Designing a minibinder against a Mycolicibacterium goodii SCP2 domain-containing protein

The target is an SCP2 domain-containing protein from Mycolicibacterium goodii.

Target sequence: MLREQITALAGAANTRRVAGWTGAVAIVVGEHHWVTCVVGPSAVELSDRSITAPTTLRASSFAALHRWLIDGVDYTHLVASGEFTVLGVYFDVLLLSKVLGLRPDRKASVSR

Starting minibinder: SISRIESYIDSYEDFQIIKRSVYYLENGDENFRNSLSKEEIELIYELYDLYKDEYKEFEEEEE

The two are predicted to dock like this:
């Protein structure tokens, strides 16, 4: 379940990986808000409400989110394929993925 | 905000994201370019140049 997965990732998030960066990324599927990730100094909080965020990560479908959050497909690939579009600051998504532990080696980490 | 991204490139895994971004920009993928500003594209290339030598020895050498 995608919502359970992102909740677990947020709960295990390591904000030290981004050294005090704070921000917010709204995740949208199609035209509909799904969840906003709010990165604070010590925790990541999830909001079901559409709140103002500097950056929006738009997924073309819930299948694209599954590839990212469950299958461990790197977000750069998903942006390249058109499954993700970033509105605002692209690097906020890099920082979010880093704090959530969703980086290119997630699948490799499992094998190690 | 952009200036802080340099401090967050602290592992080979972080550099791999930059390297993949350069790959997608150089292969002419419109989808990837549409998600970045001109300033962000320039920063990606700067980060690549800044860190490519630091991580070159990590597991591979250009032959």
């Amino acid at each position: 379940m995608l919502r359970e997965q992102i909740t677990a990732l947020a709960g295990a998030a390591n904000t030290r990986r981004v050294a005090g960066w704070t921000g917010a990324v709204a995740i949208v599927v199609g035209e509909h808000h799904w969840v906003t990730c709010v990165v604070g100094p010590s925790a990541v909080e999830l909001s079901d409400r559409s709140i103002t965020a500097p950056t929006t990560l738009r997924a073309s479908s819930f299948a694209a989110l599954h590839r990212w959050l469950i299958d461990g497909v790197d977000y750069t690939h998903l942006v390249a394929s058109g499954e993700f579009t970033v509105l605002g600051v692209y690097f906020d998504v890099l920082l979010l993925s880093k704090v959530l532990g969703l980086r290119p080696d997630r699948k490799a980490s499992v094998s190690r | 905000s952009i200036s802080r991204i340099e401090s967050y490139i602290d592992s080979y895994e972080d550099f791999q994201i930059i390297k993949r971004s350069v790959y997608y920009l150089e292969n002419g993928d419109e989808n990837f370019r549409n998600s970045l500003s001109k300033e962000e594209i320039e920063l990606i290339y700067e980060l690549y140049d800044l860190y490519k030598d630091e991580y070159k020895e990590f597991e591979e050498e250009e032959e």

Every structure and every effect on binding described here is computed, not measured.

Our first trial swaps the binder's arginine 4 to tyrosine and aspartate 14 to asparagine, and it ranks far worse. The variant cannot be placed reliably on the target. Arg4 only grazed the surface, whereas Asp14 formed a salt bridge with target Lys98, so that lost charge is the likelier cause.

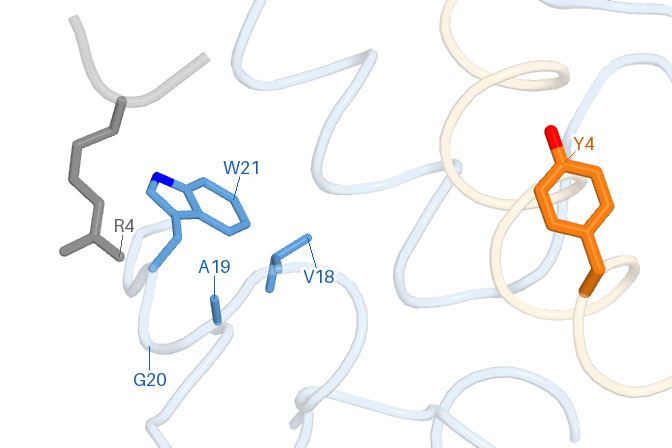
Arginine 4 to tyrosine, overlaid on the earlier pose near target Gly20 and Trp21, with the old side chain gray, the new one orange and the target blue. In every panel, a dashed line is a polar contact in that particular model; only those that persist from model to model count as bonds in the text.

Trial 2 changes tyrosine 8 to leucine and asparagine 31 to serine, and ranks about the same. Leu8 still touches the target's Val18 and Leu95 but leaves Ala19 and Trp21, while Ser31 gives up a backbone hydrogen bond at target Ala80. Those lost contacts seem dispensable here. The parent sequence, our best so far, stays unchanged.

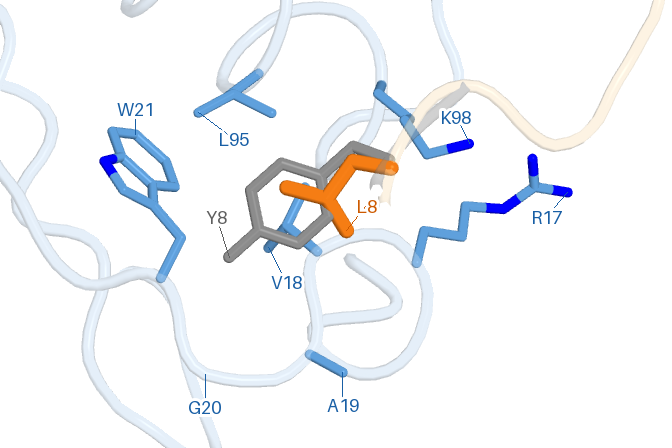
Tyrosine 8 to leucine, beside target Val18, Trp21 and Leu95.

In trial 3, asparagine 31 to tyrosine and serine 35 to tyrosine are predicted to destabilize the complex severely. The small originals hydrogen-bonded to the target backbone at Ala80 and Val86. Now no dependable binding arrangement emerges, perhaps because there is too little room for the rings.

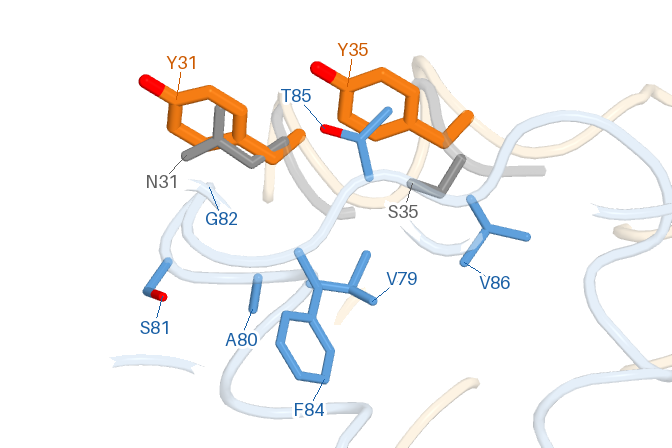
Asparagine 31 and serine 35 to tyrosine, near target Ala80 and Val86.

Trial 4 pairs phenylalanine 32 to leucine with leucine 36 to lysine, giving what is expected to be a much weaker binder. Both original residues lay against target Tyr90, and the variant's placement is uncertain. Putting a charge on this largely hydrophobic patch could explain that, although the swaps are not separated.

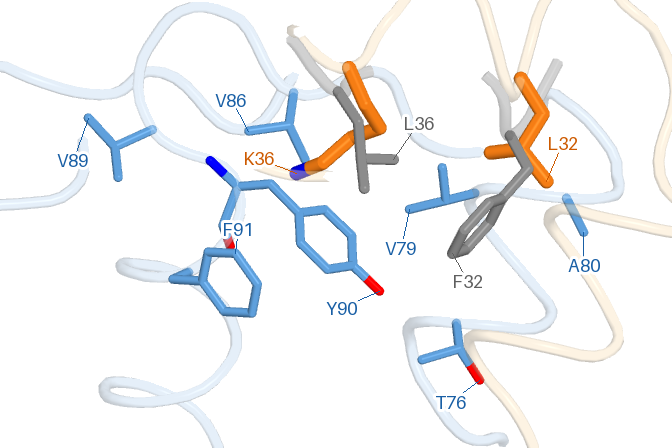
Phenylalanine 32 to leucine and leucine 36 to lysine, overlaid on the earlier pose around target Val79 and Tyr90.

Trial 5 makes one swap, arginine 20 to threonine, and ranks better. Arg20 formed a salt bridge with target Asp74; Thr20 instead rests against target Thr76, which the binder's Tyr24 no longer touches. A compact side chain may suit this spot better than a long, flexible, charged one. We carry Thr20 forward.

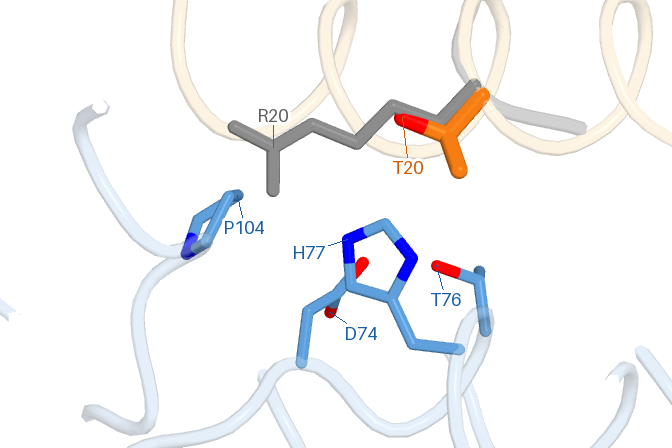
Arginine 20 to threonine, with target Asp74 and Thr76.

Trial 6 combines aspartate 29 to asparagine, glutamate 61 to leucine and glutamate 63 to glutamine, and is predicted to improve binding. Asn29 keeps the contact with target Ala80 and adds a hydrogen bond to its backbone, which an amide can donate and a carboxylate cannot. Positions 61 and 63 make no lasting contact, but removing their negative charges may also matter. All three join the parent sequence.

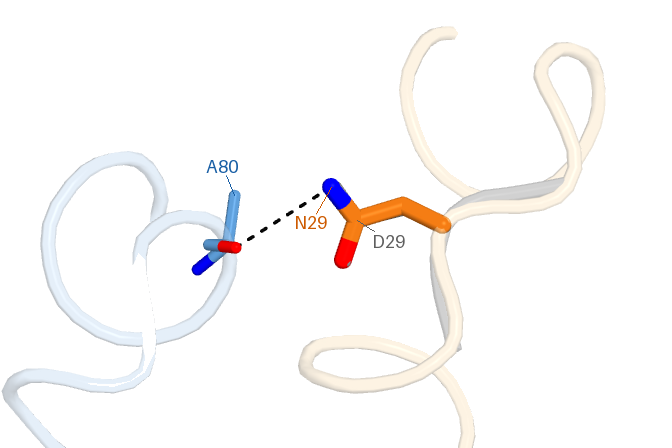
Aspartate 29 to asparagine, next to target Ala80.

With tyrosine 8 to methionine, phenylalanine 32 to tyrosine and leucine 61 to methionine, trial 7 ranks worse. Met8 loses the hydrogen bonds that Tyr8 now makes to the target backbone at Ala19 and Trp21. Tyr32 keeps the ring's contacts and adds a hydrogen bond to target Tyr90, while Met61 stays off the interface. The cost could lie at position 8 or in burying the new hydroxyl.

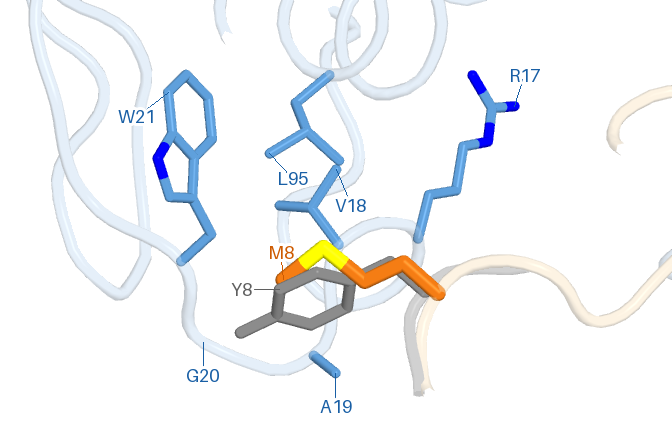
Tyrosine 8 to methionine, near target Ala19, Trp21 and Leu95.

Trial 8 tries phenylalanine 32 to leucine with phenylalanine 58 to glutamate, and predicted binding is essentially unchanged. Leu32 retains the target's Thr76, Val79 and Tyr90 but misses Ala80, and position 58 has no regular partner. We keep the parent sequence, and Lys36 becomes the main suspect in trial 4.

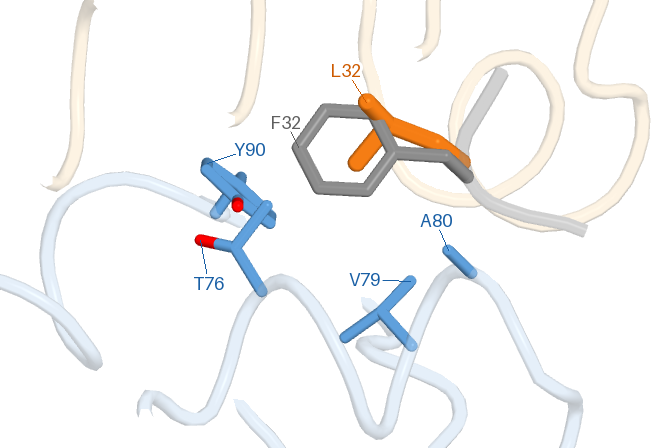
Phenylalanine 32 to leucine, among target Thr76, Val79, Ala80 and Tyr90.

In trial 9, isoleucine 18 to glutamate and glutamate 40 to asparagine are predicted to impair binding greatly. Ile18 hardly reached the target, but Glu18 brings a charge against target Phe91. The shorter Asn40 still finds backbone hydrogen bonds, yet withdraws from target Val89 and Phe91, and the binder's Ser35 lets go of target Val86. Either swap could spoil this hydrophobic region.

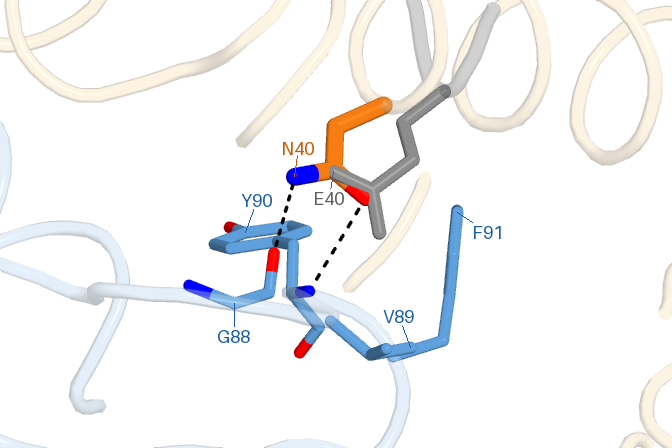
Glutamate 40 to asparagine, alongside target Gly88 through Phe91.

Trial 10 takes phenylalanine 58 to glutamate and glutamate 62 to aspartate, and is predicted to stabilize the complex. Neither position holds a steady target contact, before or after. The binder's Glu40 gains a hydrogen bond to the backbone of target Phe91, but the contacts offer no direct explanation. Both swaps enter the parent sequence.

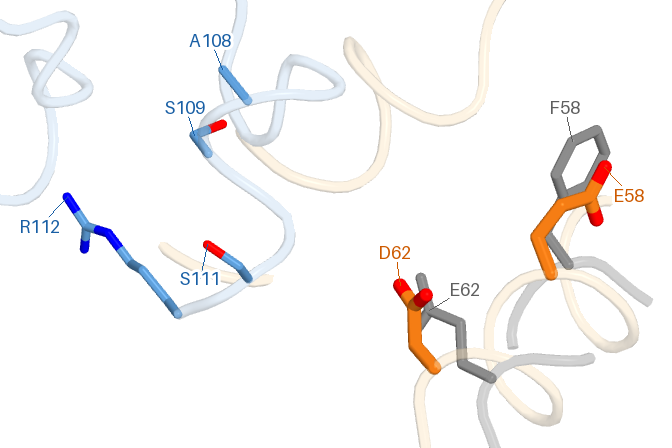
Phenylalanine 58 to glutamate and glutamate 62 to aspartate, with target Ala108, Ser109, Ser111 and Arg112.

Trial 11, tyrosine 24 to histidine with glutamate 40 to alanine, ranks far worse. His24 keeps target Ala80 but loses the hydrogen bond and packing with target His77. Ala40 merely brushes the target's Tyr90 and Phe91, whose backbone Glu40 hydrogen-bonded. Separate anchors seem to loosen together.

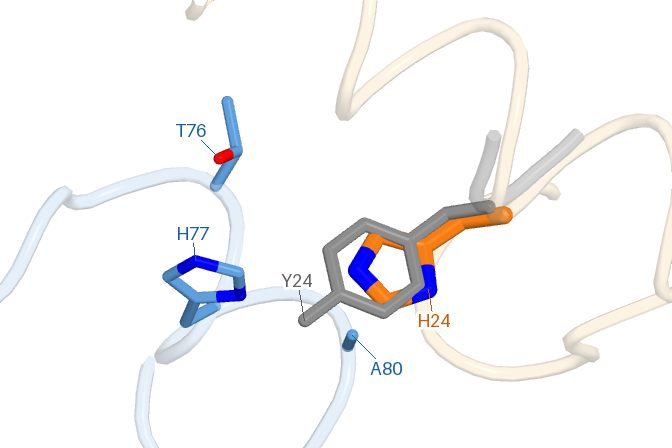
Tyrosine 24 to histidine, by target His77 and Ala80.

Trial 12 changes only tyrosine 8 to valine, and the ranking holds about level. Valine cannot reproduce the tyrosine's hydrogen bonds, but it meets the target's Val18, Leu95 and Lys98. Hydrophobic contact appears sufficient here, though the parent sequence keeps Tyr8.

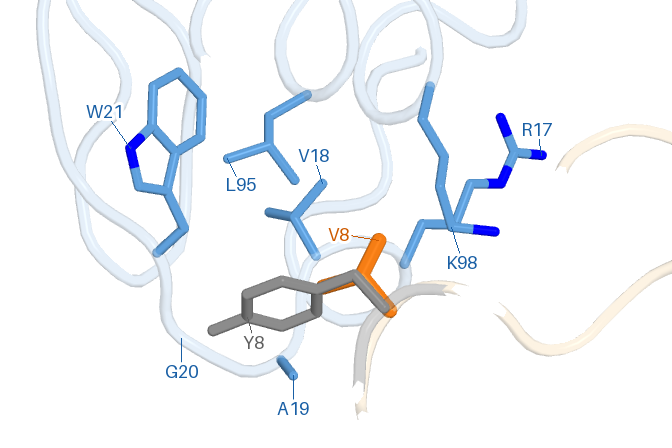
Tyrosine 8 to valine, with target Val18, Leu95 and Lys98.

Swapping glutamate 13 to glutamine and aspartate 14 to phenylalanine, trial 13 is expected to give a much weaker binder. Gln13 preserves the contacts with target Arg103 and Pro104. Phe14 trades the salt bridge to target Lys98 for contact with target Leu94, and the binder's Arg4 and Tyr8 lose hydrogen bonds. Suspicion again falls on removing Asp14.

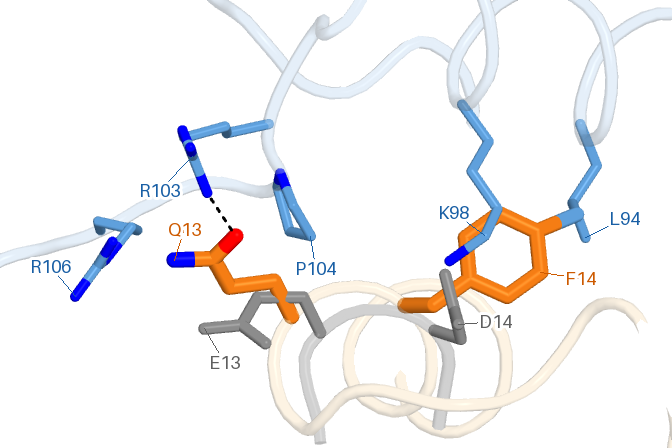
Glutamate 13 to glutamine and aspartate 14 to phenylalanine, near target Leu94, Lys98 and Arg103.

Trial 14 introduces tyrosine 8 to phenylalanine and serine 21 to tyrosine, and ranks far worse. Phe8 keeps the ring's packing without its hydrogen bonds. Ser21 hydrogen-bonded to target Tyr90; Tyr21 bonds to target Tyr75 instead, and the binder's Ile17, Phe32 and Ser35 each lose contacts. Since valine is tolerated at position 8, crowding at 21 is the more plausible cause.

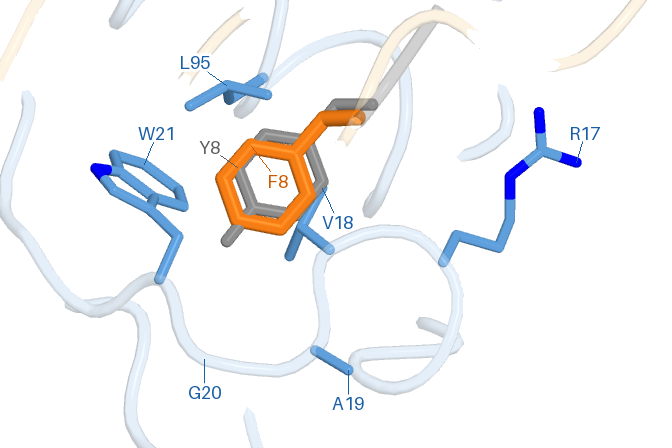
Tyrosine 8 to phenylalanine, beside target Val18, Ala19 and Trp21.

In trial 15, arginine 4 to glutamate, tyrosine 23 to glutamate and leucine 36 to lysine are predicted to destabilize the complex greatly. Arg4 hydrogen-bonded to the backbone of target Gly20, Tyr23 had no consistent partner, and Leu36 leaned on target Tyr90. The variant has no trustworthy placement, echoing the earlier Lys36 trial without isolating that swap.

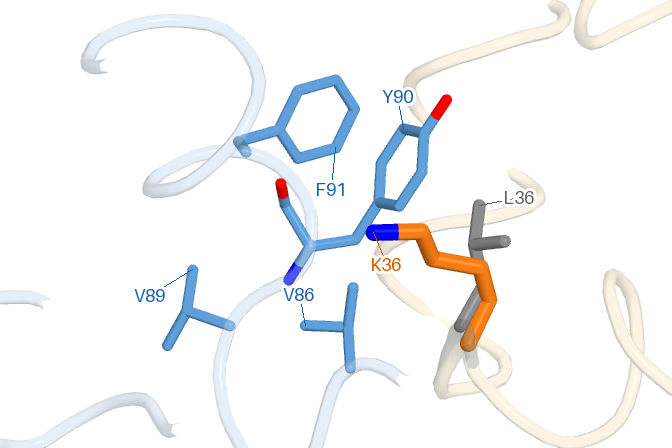
Leucine 36 to lysine, overlaid on the earlier pose near target Val86 and Tyr90.

Trial 16 swaps aspartate 10 to glutamate and phenylalanine 32 to isoleucine, and is predicted to impair binding. Glu10 maintains the salt bridge with target Lys98. Ile32 keeps the target's Val79 and Tyr90 but loses Thr76 and Ala80. Leucine still reached Thr76, so shape may matter as well as hydrophobicity.

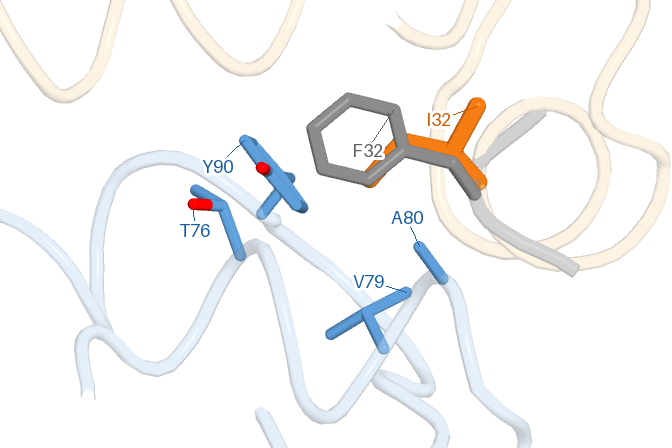
Phenylalanine 32 to isoleucine, among target Thr76, Val79, Ala80 and Tyr90.

With aspartate 14 to serine and leucine 43 to alanine, trial 17 ranks far worse. Ser14 offers target Lys98 a hydrogen bond in place of a salt bridge, and Ala43 still touches target Phe91. This fits a need for negative charge at 14, although the smaller side chain at 43 may contribute.

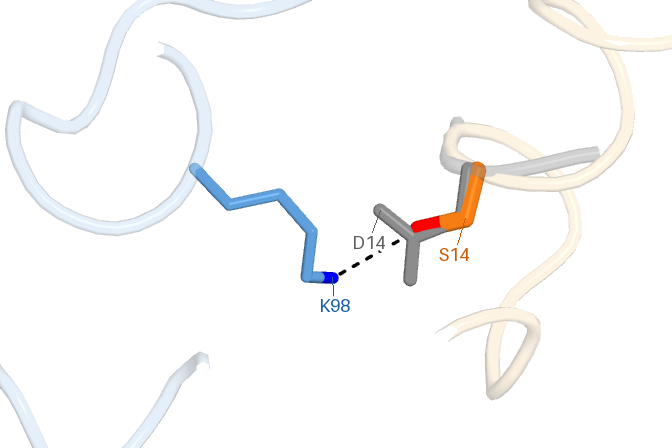
Aspartate 14 to serine, next to target Lys98.

Trial 18, isoleucine 5 to serine with tyrosine 24 to phenylalanine, is expected to yield a weaker binder. Ser5 abandons the target's Phe91 and Leu95, and neighboring binder loop contacts rearrange. Phe24 stays against target His77 but cannot hydrogen-bond to it. Either loss could be responsible.

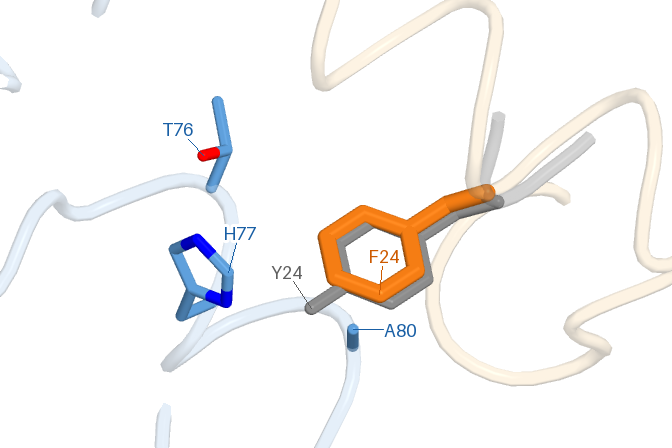
Tyrosine 24 to phenylalanine, by target Thr76, His77 and Ala80.

The best design is therefore the one from trial 10, carrying Thr20, Asn29, Glu58, Leu61, Asp62 and Gln63. It ranks far better than the start, and its interface is predicted with confidence.

Final minibinder: SISRIESYIDSYEDFQIIKTSVYYLENGNENFRNSLSKEEIELIYELYDLYKDEYKEEEELDQ

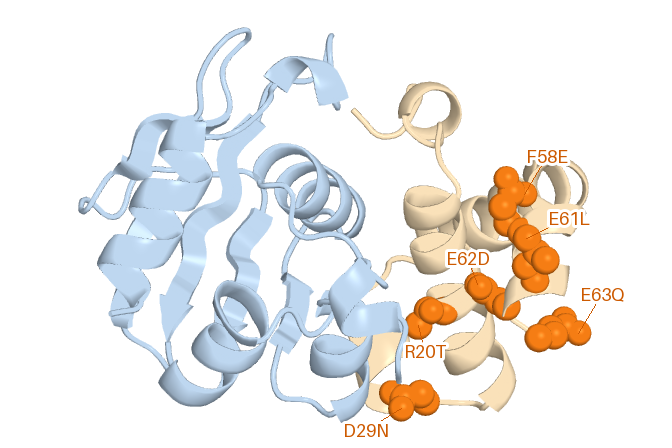
The final complex, with the target pale blue, the binder pale orange and side chains that differ from the start as orange spheres.

So what does this target want? The predictions favor hydrophobic cover for its Tyr90, Phe91 and Leu95, supplied by the binder's Ile5, Phe32, Leu36 and Leu43. Around that, they favor Asp14 opposite the target's Lys98, Glu40 reaching its backbone at Tyr90 and Phe91, and Tyr24 hydrogen-bonding to its His77. Compact Thr20 is the only gain traced to a single swap, with the amide of Asn29 a plausible contributor. Binder position 8 tolerates leucine or valine.

The predictions disfavor designs that remove the charge at binder position 14, add one at 18 or 36, shorten 40, or put large rings at 21, 31 and 35. Those warnings all come from combined swaps, so each remains an inference.